The target is an ester cyclase from Actinomycetota.

Target sequence: MSEDNKRLVRRALEEMYGQGDVALADEVVHADFVDHEPGHPSGPTGAESVKQTVQRLRSSFGDLRFDVQDEIAEGDKVVQRVIMSGRHTGPLMGSEPTGREFAVRHVYIWRIAEGKIVEHWGIRDDLGHLHQLGLLGASG

Starting nanobody, numbered sequentially rather than by an antibody scheme: EVQLVESGGGLVQAGGSLRLSCVASGISFSGSLTAWYRQPPGNERDWVATIDNDIGIYADSVKGRFTVSRDNAKNTLYLQMNSLEPEDTATYYCWDYHGDIWGQGTLVTVSS

A model of the two together, with the target as the first chain:
């Protein structure tokens, strides 16, 4: 169960988010899925919520990768310590892409119910991300 | 629908103070990276201040005079502007990282 949950969230992170396989959301995301990430637009739930998140990420960033550094499962939750990397290839902040590469450290917490992803929390280094892209402060 | 709405701008004499507000709807500011930018007349948008996890970071030109803060219960971002100078005259905008969304702006005019 804990190992199955780890495999599920690992597959979701690497294939669905990292490779953009949004059709996977229909298979692995619970109908009641809620994303608790800050700033997430209210509106779609379940698989559609995930698909929109993936599309938004990939509209700004190319070569997206999620390298799992640690993975801990207990009960119905999986915690991942992750390095998210990529390149700034599309619009962000209404600005032209910078072409700069980034690598930032994140922590994700997933809840699994009925063999599907049902909740997500994220701690992200958004400030470090903008700093690496040269978008923090300067001539934005 | 996601909206950011700034308010609190106006005309103020040099040395004065103003507090700007940015109220969000359709999106939560709690835990999000949010920022203030300003656009002086005839110029490009310049960064003013950023807040992330209640830690504020400031442009050199405003450091010590401006304070960014957030009230998560009211879903509102604030900019306290003290010791205003004519060079602070601009339209002030709030911005949210996650939504990559801007407000409509509030005009601040600092007279000498």
């Amino acid at each position: 169960m804990s190992e199955d949950n780890k495999r599920l969230v690992r597959r979701a992170l690497e294939e669905m988010y990292g490779q953009g396989d949004v059709a996977l959301a229909d298979e692995v995301v619970h109908a009641d899925f809620v994303d608790h990430e800050p700033g997430h637009p209210s509106g779609p739930t379940g698989a559609e919520s995930v698909k929109q998140t993936v599309q938004r990420l990939r509209s700004s960033f190319g070569d997206l990768r999620f390298d799992v550094q640690d993975e801990i499962a207990e009960g119905d939750k999986v915690v991942q310590r992750v390095i998210m990397s990529g390149r700034h290839t599309g619009p962000l902040m209404g600005s032209e892409p910078t072409g700069r590469e980034f690598a930032v450290r994140h922590v994700y917490i997933w809840r699994i119910a009925e063999g599907k992803i049902v909740e997500h929390w994220g701690i992200r280094d958004d400030l470090g991300h903008l700093h690496q892209l040269g978008l923090l402060g300067a001539s934005g | 629908e996601v909206q950011l709405v700034e308010s609190g701008g106006g005309l103020v004499q040099a040395g004065g103070s103003l507090r700007l507000s940015c109220v969000a709807s359709g999106i939560s500011f709690s835990g999000s990276l949010t920022a203030w930018y300003r656009q002086p007349p005839g110029n490009e948008r310049d960064w003013v201040a950023t807040i992330d996890n209640d830690i504020g970071i400031y442009a050199d030109s405003v450091k010590g005079r401006f304070t960014v803060s957030r009230d998560n219960a009211k879903n509102t971002l604030y900019l306290q502007m003290n010791s205003l100078e004519p060079e602070d005259t601009a339209t002030y905008y709030c911005w949210d990282y996650h939504g990559d969304i801007w407000g409509q702006g509030t005009l601040v005019t600092v007279s000498s």

Every structure and binding outcome described here comes from computation, with no experimental measurement behind it.

Mutant 1 is G26Y+D100A. The nanobody's G26, in CDR1, grazes target P41 and S42, while D100, in CDR3, rests against target L92 and hydrogen-bonds to the backbone of M93. The mutant scores far below the starting design, which remains the incumbent. No reliable complex emerges. Alanine cannot make a side-chain hydrogen bond and tyrosine needs much more room than glycine, so either replacement could be responsible.

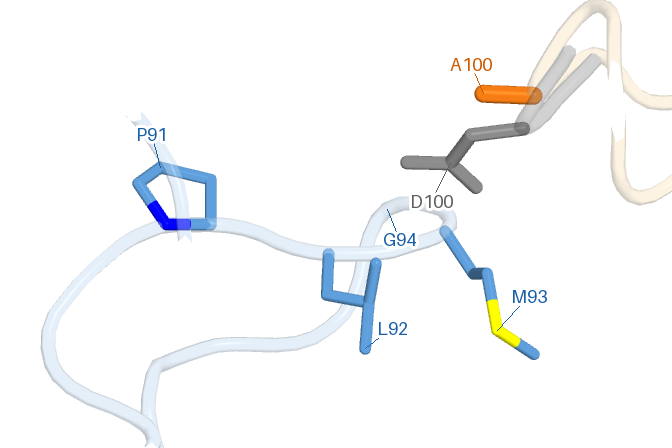
D100A beside target P91, L92, M93 and G94, with the old side chain gray, the new one orange and target residues blue. In every panel, a dashed line is a polar contact in that particular model; the text counts only contacts that most of the models share.

Mutant 2, S32T+L33F, alters neighbors in CDR1. S32 touches target P38, and L33 lies against the target helix carrying D126, L127 and L130. The pair is predicted to impair binding severely, and the model cannot place the nanobody with confidence. Both side chains grow, which may crowd a close fit.

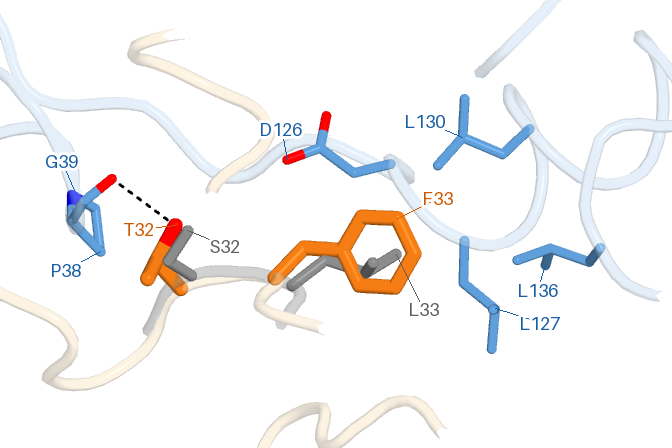
L33F and S32T near target P38, D126, L127 and L130.

Mutant 3 makes Y97F+H98V in CDR3. Y97 contacts target D126 and L130 and hydrogen-bonds to H129. H98 sits against target P38 and R124, with hydrogen bonds to R124 and the P38 backbone. This mutant scores above the starting design and becomes the incumbent. F97 gives up the hydrogen bond but lies against target D126, H129, L130 and now L92. V98 stays on P38, and its backbone hydrogen-bonds to target R56. Nonpolar side chains may suit these leucine and proline surfaces better, although the two contributions cannot be separated.

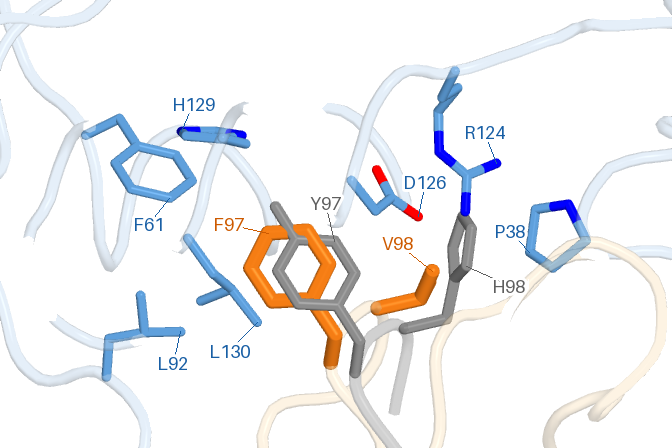
Y97F and H98V among target P38, L92, R124, D126, H129 and L130.

Mutant 4 is S28T+D52K. In the incumbent, S28 of CDR1 hydrogen-bonds to the backbone of target G39 and touches H40. D52 of CDR2 contacts target L127 and lies near the like charge of D126. The mutant falls far below the incumbent, with no dependable binding mode. Lysine might have been expected to turn a repulsion into a salt bridge, but any such benefit fails to show in this pairing.

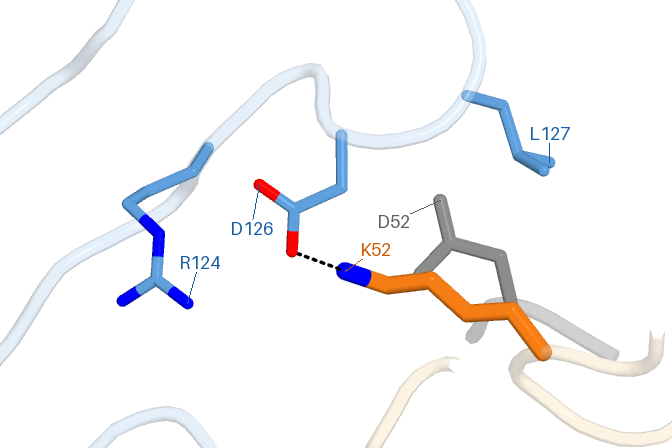
D52K near target R124, D126 and L127.

Mutant 5, D52K+I55T, replaces the same aspartate beside target D126 and L127, together with a CDR2 isoleucine that has no consistent target contact. Again the score is far below the incumbent's and the complex is unresolved. Suspicion falls on the shared lysine, which may be too long for the site or repelled by the target's R124.

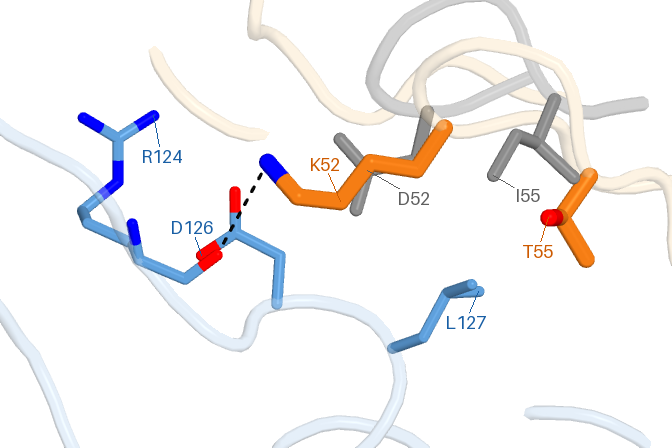
D52K and I55T, with target R124, D126 and L127.

Mutant 6 combines S28T+I55T, changing the serine at target G39 and H40 and the isoleucine that lacks a steady partner. It is predicted to impair binding, though less than the preceding two mutants. Neither threonine holds a contact, and the nanobody's F97 loses target L92 and H129. New contacts, from V2 to target P41, G26 to S42 and Y37 to the L135 backbone, apparently do not compensate. Since a complex survives with both threonines, D52K is the likely cause of the larger losses.

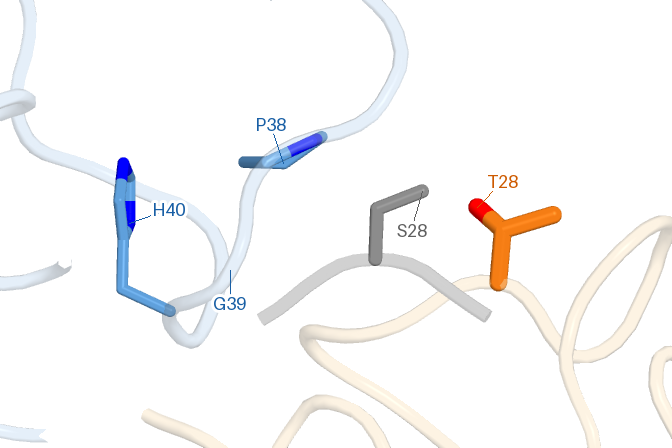
S28T beside target P38, G39 and H40.

Mutant 7 is S28W+L33R, replacing the serine on the target's G39 loop and the leucine against target D126, L127 and L130. A large loss of binding is predicted, and no trustworthy pose is found. Tryptophan may not fit against the loop, and arginine, despite the nearby aspartate, would bring a charge onto the target's leucines.

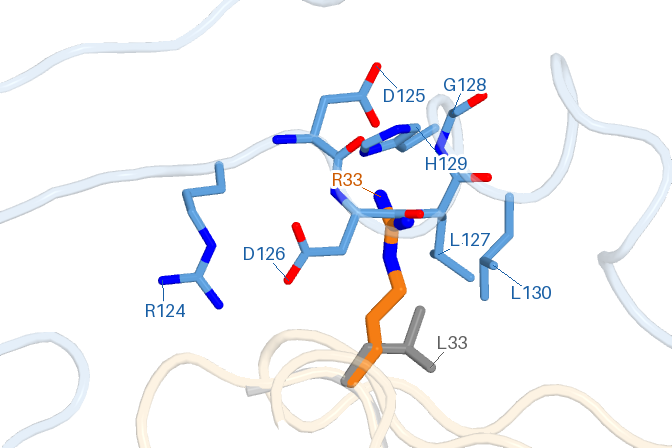
L33R, laid onto the earlier design's pose, beside target residues R124 to L130.

Mutant 8 is G31P+D52R. The backbone of G31, in CDR1, hydrogen-bonds to target R124, and D52 adjoins target D126 and L127. This mutant scores far below the incumbent, leaving its placement uncertain. Proline restricts the backbone and could distort CDR1, while arginine repeats the long, positive character of lysine at position 52.

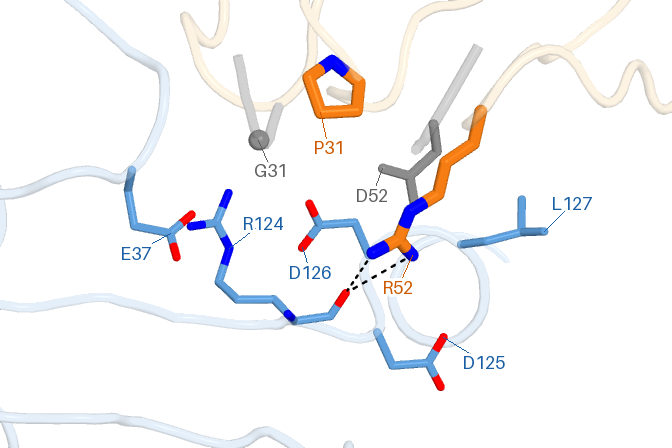
D52R and G31P near target E37, R124, D126 and L127.

Mutant 9, S28Q+D100W, changes the nanobody's links to the backbones of target G39 and M93, along with its contacts there with H40 and L92. The replacements are predicted to impair binding greatly. With no reliable structure to inspect, one can only infer that larger side chains may fail to reproduce these short-range hydrogen bonds.

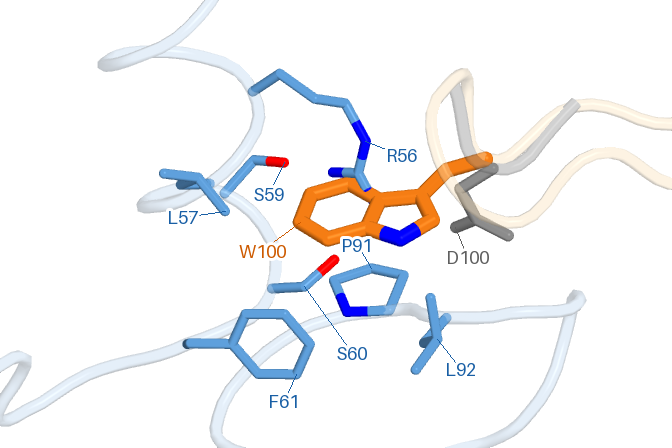
D100W, laid onto the earlier design's pose, near target R56, F61, P91 and L92.

Mutant 10 is S28T+F97Y. S28 engages target G39 and H40, and F97 lies among target L92, D126, H129 and L130. The mutant scores below the incumbent. T28 only brushes target S42. Y97 keeps D126 and L130, regains its hydrogen bond to H129 and makes a backbone hydrogen bond to R56, but loses L92; the nanobody's V98 also reaches target G39. The extra hydrogen bonds bring no net benefit, though S28T could account for the decline.

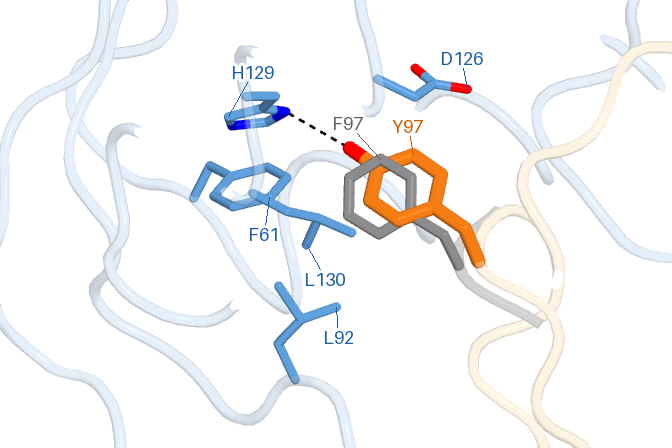
F97Y among target F61, L92, D126, H129 and L130.

Mutant 11, G31P+F97L, replaces the glycine bonded to target R124 and the ring set between target L92 and the D126 helix. Its score lies far below the incumbent's, and no convincing complex forms. Leucine may fill the space less well than a ring, but G31P has already appeared in one large loss and could suffice.

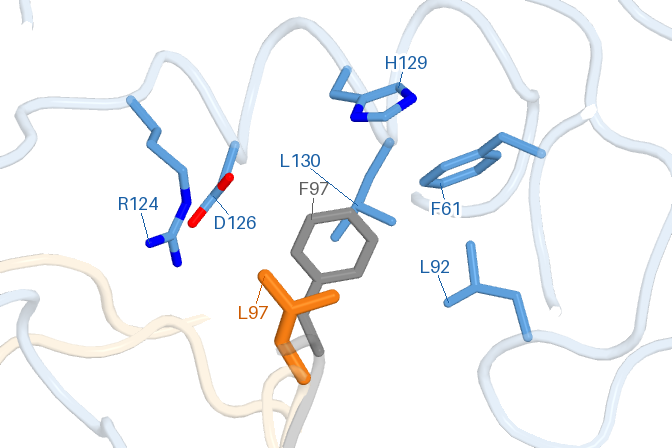
F97L among target L92, R124, D126, H129 and L130.

Mutant 12 is S32D+D52R. In the incumbent, S32 has only glancing contact with target R124, and D52 remains beside target D126 and L127. The pair is predicted to impair binding sharply, with no settled orientation. Each replacement offers an opposite charge to a target residue, but attraction helps only if the groups can meet at an acceptable cost in shape and lost hydration.

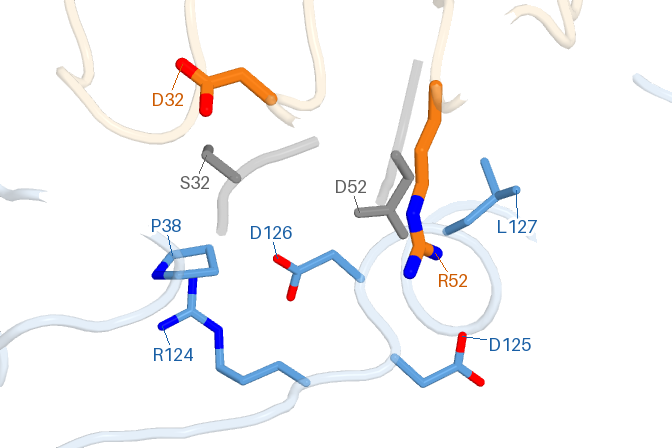
D52R and S32D near target P38, R124, D126 and L127.

Mutant 13 is N53D+V98N. N53, in CDR2, makes no lasting contact, whereas V98 touches target P38 and bonds through its backbone to R56. This mutant scores below the incumbent. D53 still has no partner, and N98 trades the valine's contacts for a hydrogen bond to target R124. The nanobody gains contacts from I27 to target P41, Y37 to the L135 backbone and W47 to L136, but its F97 loses L92 and H129. A polar residue at 98 may shift CDR3 unfavorably, though an effect of the new charge at 53 cannot be excluded.

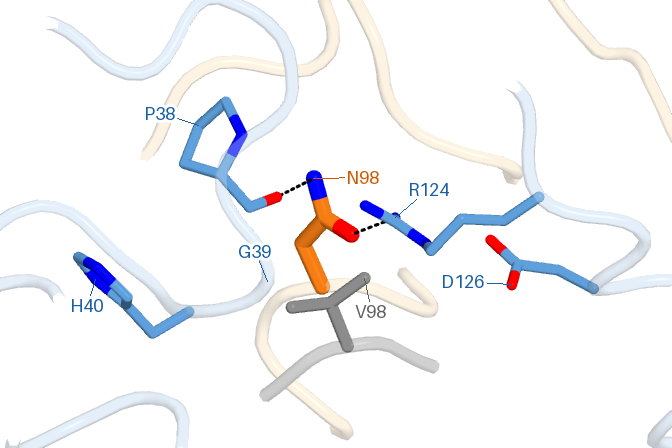
V98N near target P38, G39, H40, R124 and D126.

Mutant 14 makes G56T+F97W. The nanobody's G56, in CDR2, has no steady contact, and F97 touches target L92, D126, H129 and L130. The pair is predicted to improve binding, and this mutant becomes the incumbent. W97 keeps those partners and adds a hydrogen bond to D126, plausibly through its indole NH. The nanobody's G26 gains a backbone hydrogen bond with target S42, while I27 meets P41 and V98 meets G39. T56 makes no steady contact, so the contacts do not explain any part it plays.

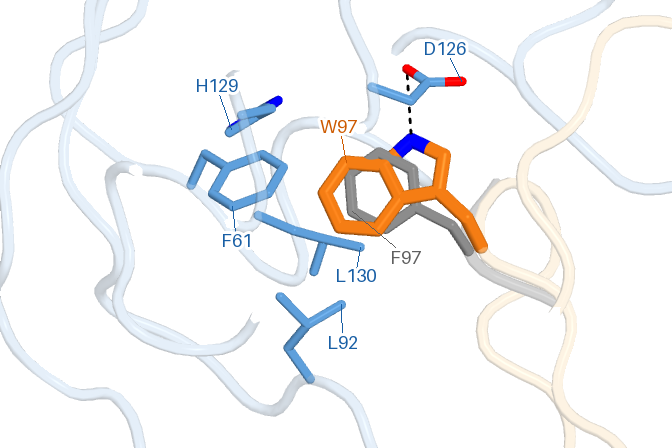
F97W among target F61, L92, D126, H129 and L130.

Mutant 15, L33F+D100V, changes the leucine on target D126, L127 and L130 and the aspartate at target L92 and M93. It scores far below the incumbent and cannot be placed reliably. As before, phenylalanine may crowd the helix, and valine, like alanine, has no side-chain group to bond with the M93 backbone.

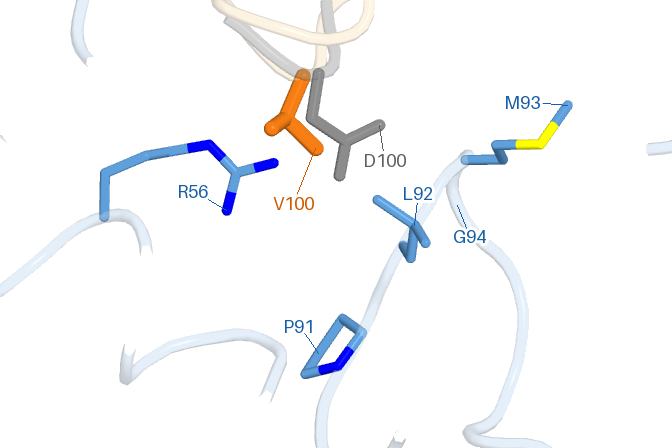
D100V, laid onto the earlier design's pose, near target R56, P91, L92, M93 and G94.

Mutant 16 is W97F+G99W. W97 lies against target L92, D126, H129 and L130 and hydrogen-bonds to D126, while G99, also in CDR3, merely skims target P41 and R56. The mutant scores above the incumbent and replaces it. F97 keeps the same neighbors without the hydrogen bond, and W99 spreads across target P38, H40, Q52, T53 and R56. The contacts that G26, I27 and V98 gained in mutant 14 recede, as the nanobody's S28 settles against target G39 and P41 and bonds backbone to backbone with G39. The broad new surface under W99 is the likeliest source of the gain, although that replacement is never tested alone.

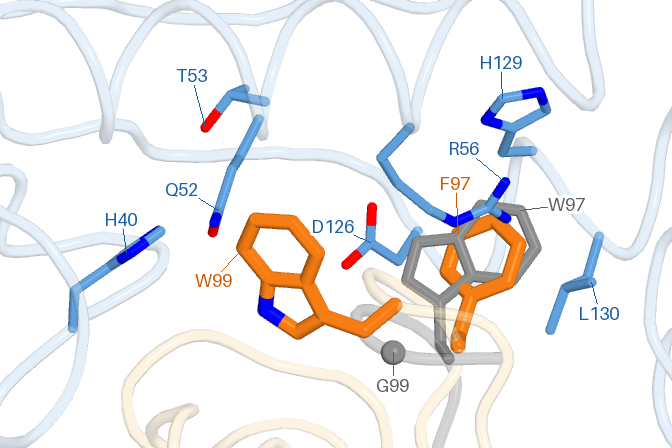
W97F and G99W with target H40, Q52, T53, R56, D126, H129 and L130.

Mutant 16 is the best design overall. It carries G56T+Y97F+H98V+G99W, scores far above the starting nanobody and has a confidently predicted interface.

Final sequence: EVQLVESGGGLVQAGGSLRLSCVASGISFSGSLTAWYRQPPGNERDWVATIDNDITIYADSVKGRFTVSRDNAKNTLYLQMNSLEPEDTATYYCWDFVWDIWGQGTLVTVSS

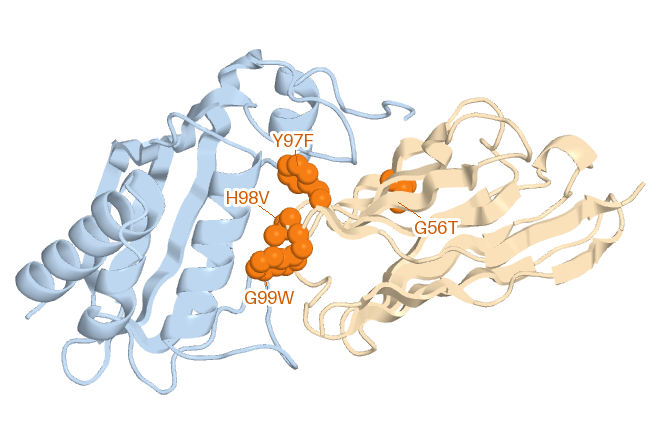
The whole final complex, with the target pale blue, the nanobody pale orange and the side chains that differ from the start as orange spheres.

For this target, the predictions favor a largely nonpolar CDR3. Position 97 suits an aromatic ring, phenylalanine or tryptophan, between target L92 and the helix bearing D126, H129 and L130. Position 98 suits a small nonpolar side chain such as valine on target P38, and position 99 a tryptophan reaching from the P38 loop to the helix bearing Q52, T53 and R56. The nanobody's L33 and W95 cover target L130, and its Y37, W95 and W102 meet target M93.

Around this core, the predictions favor keeping the nanobody's S28 and G31 small for their hydrogen bonds to target G39 and R124, S32 unchanged, L33 as leucine, and D100 as aspartate for the M93 backbone. Every mutant altering these positions scores lower, although always with a second replacement present. They disfavor extra bulk at 28 and 33, proline at 31 and, most clearly, a long positive side chain at 52, however inviting the target's nearby D126 appears.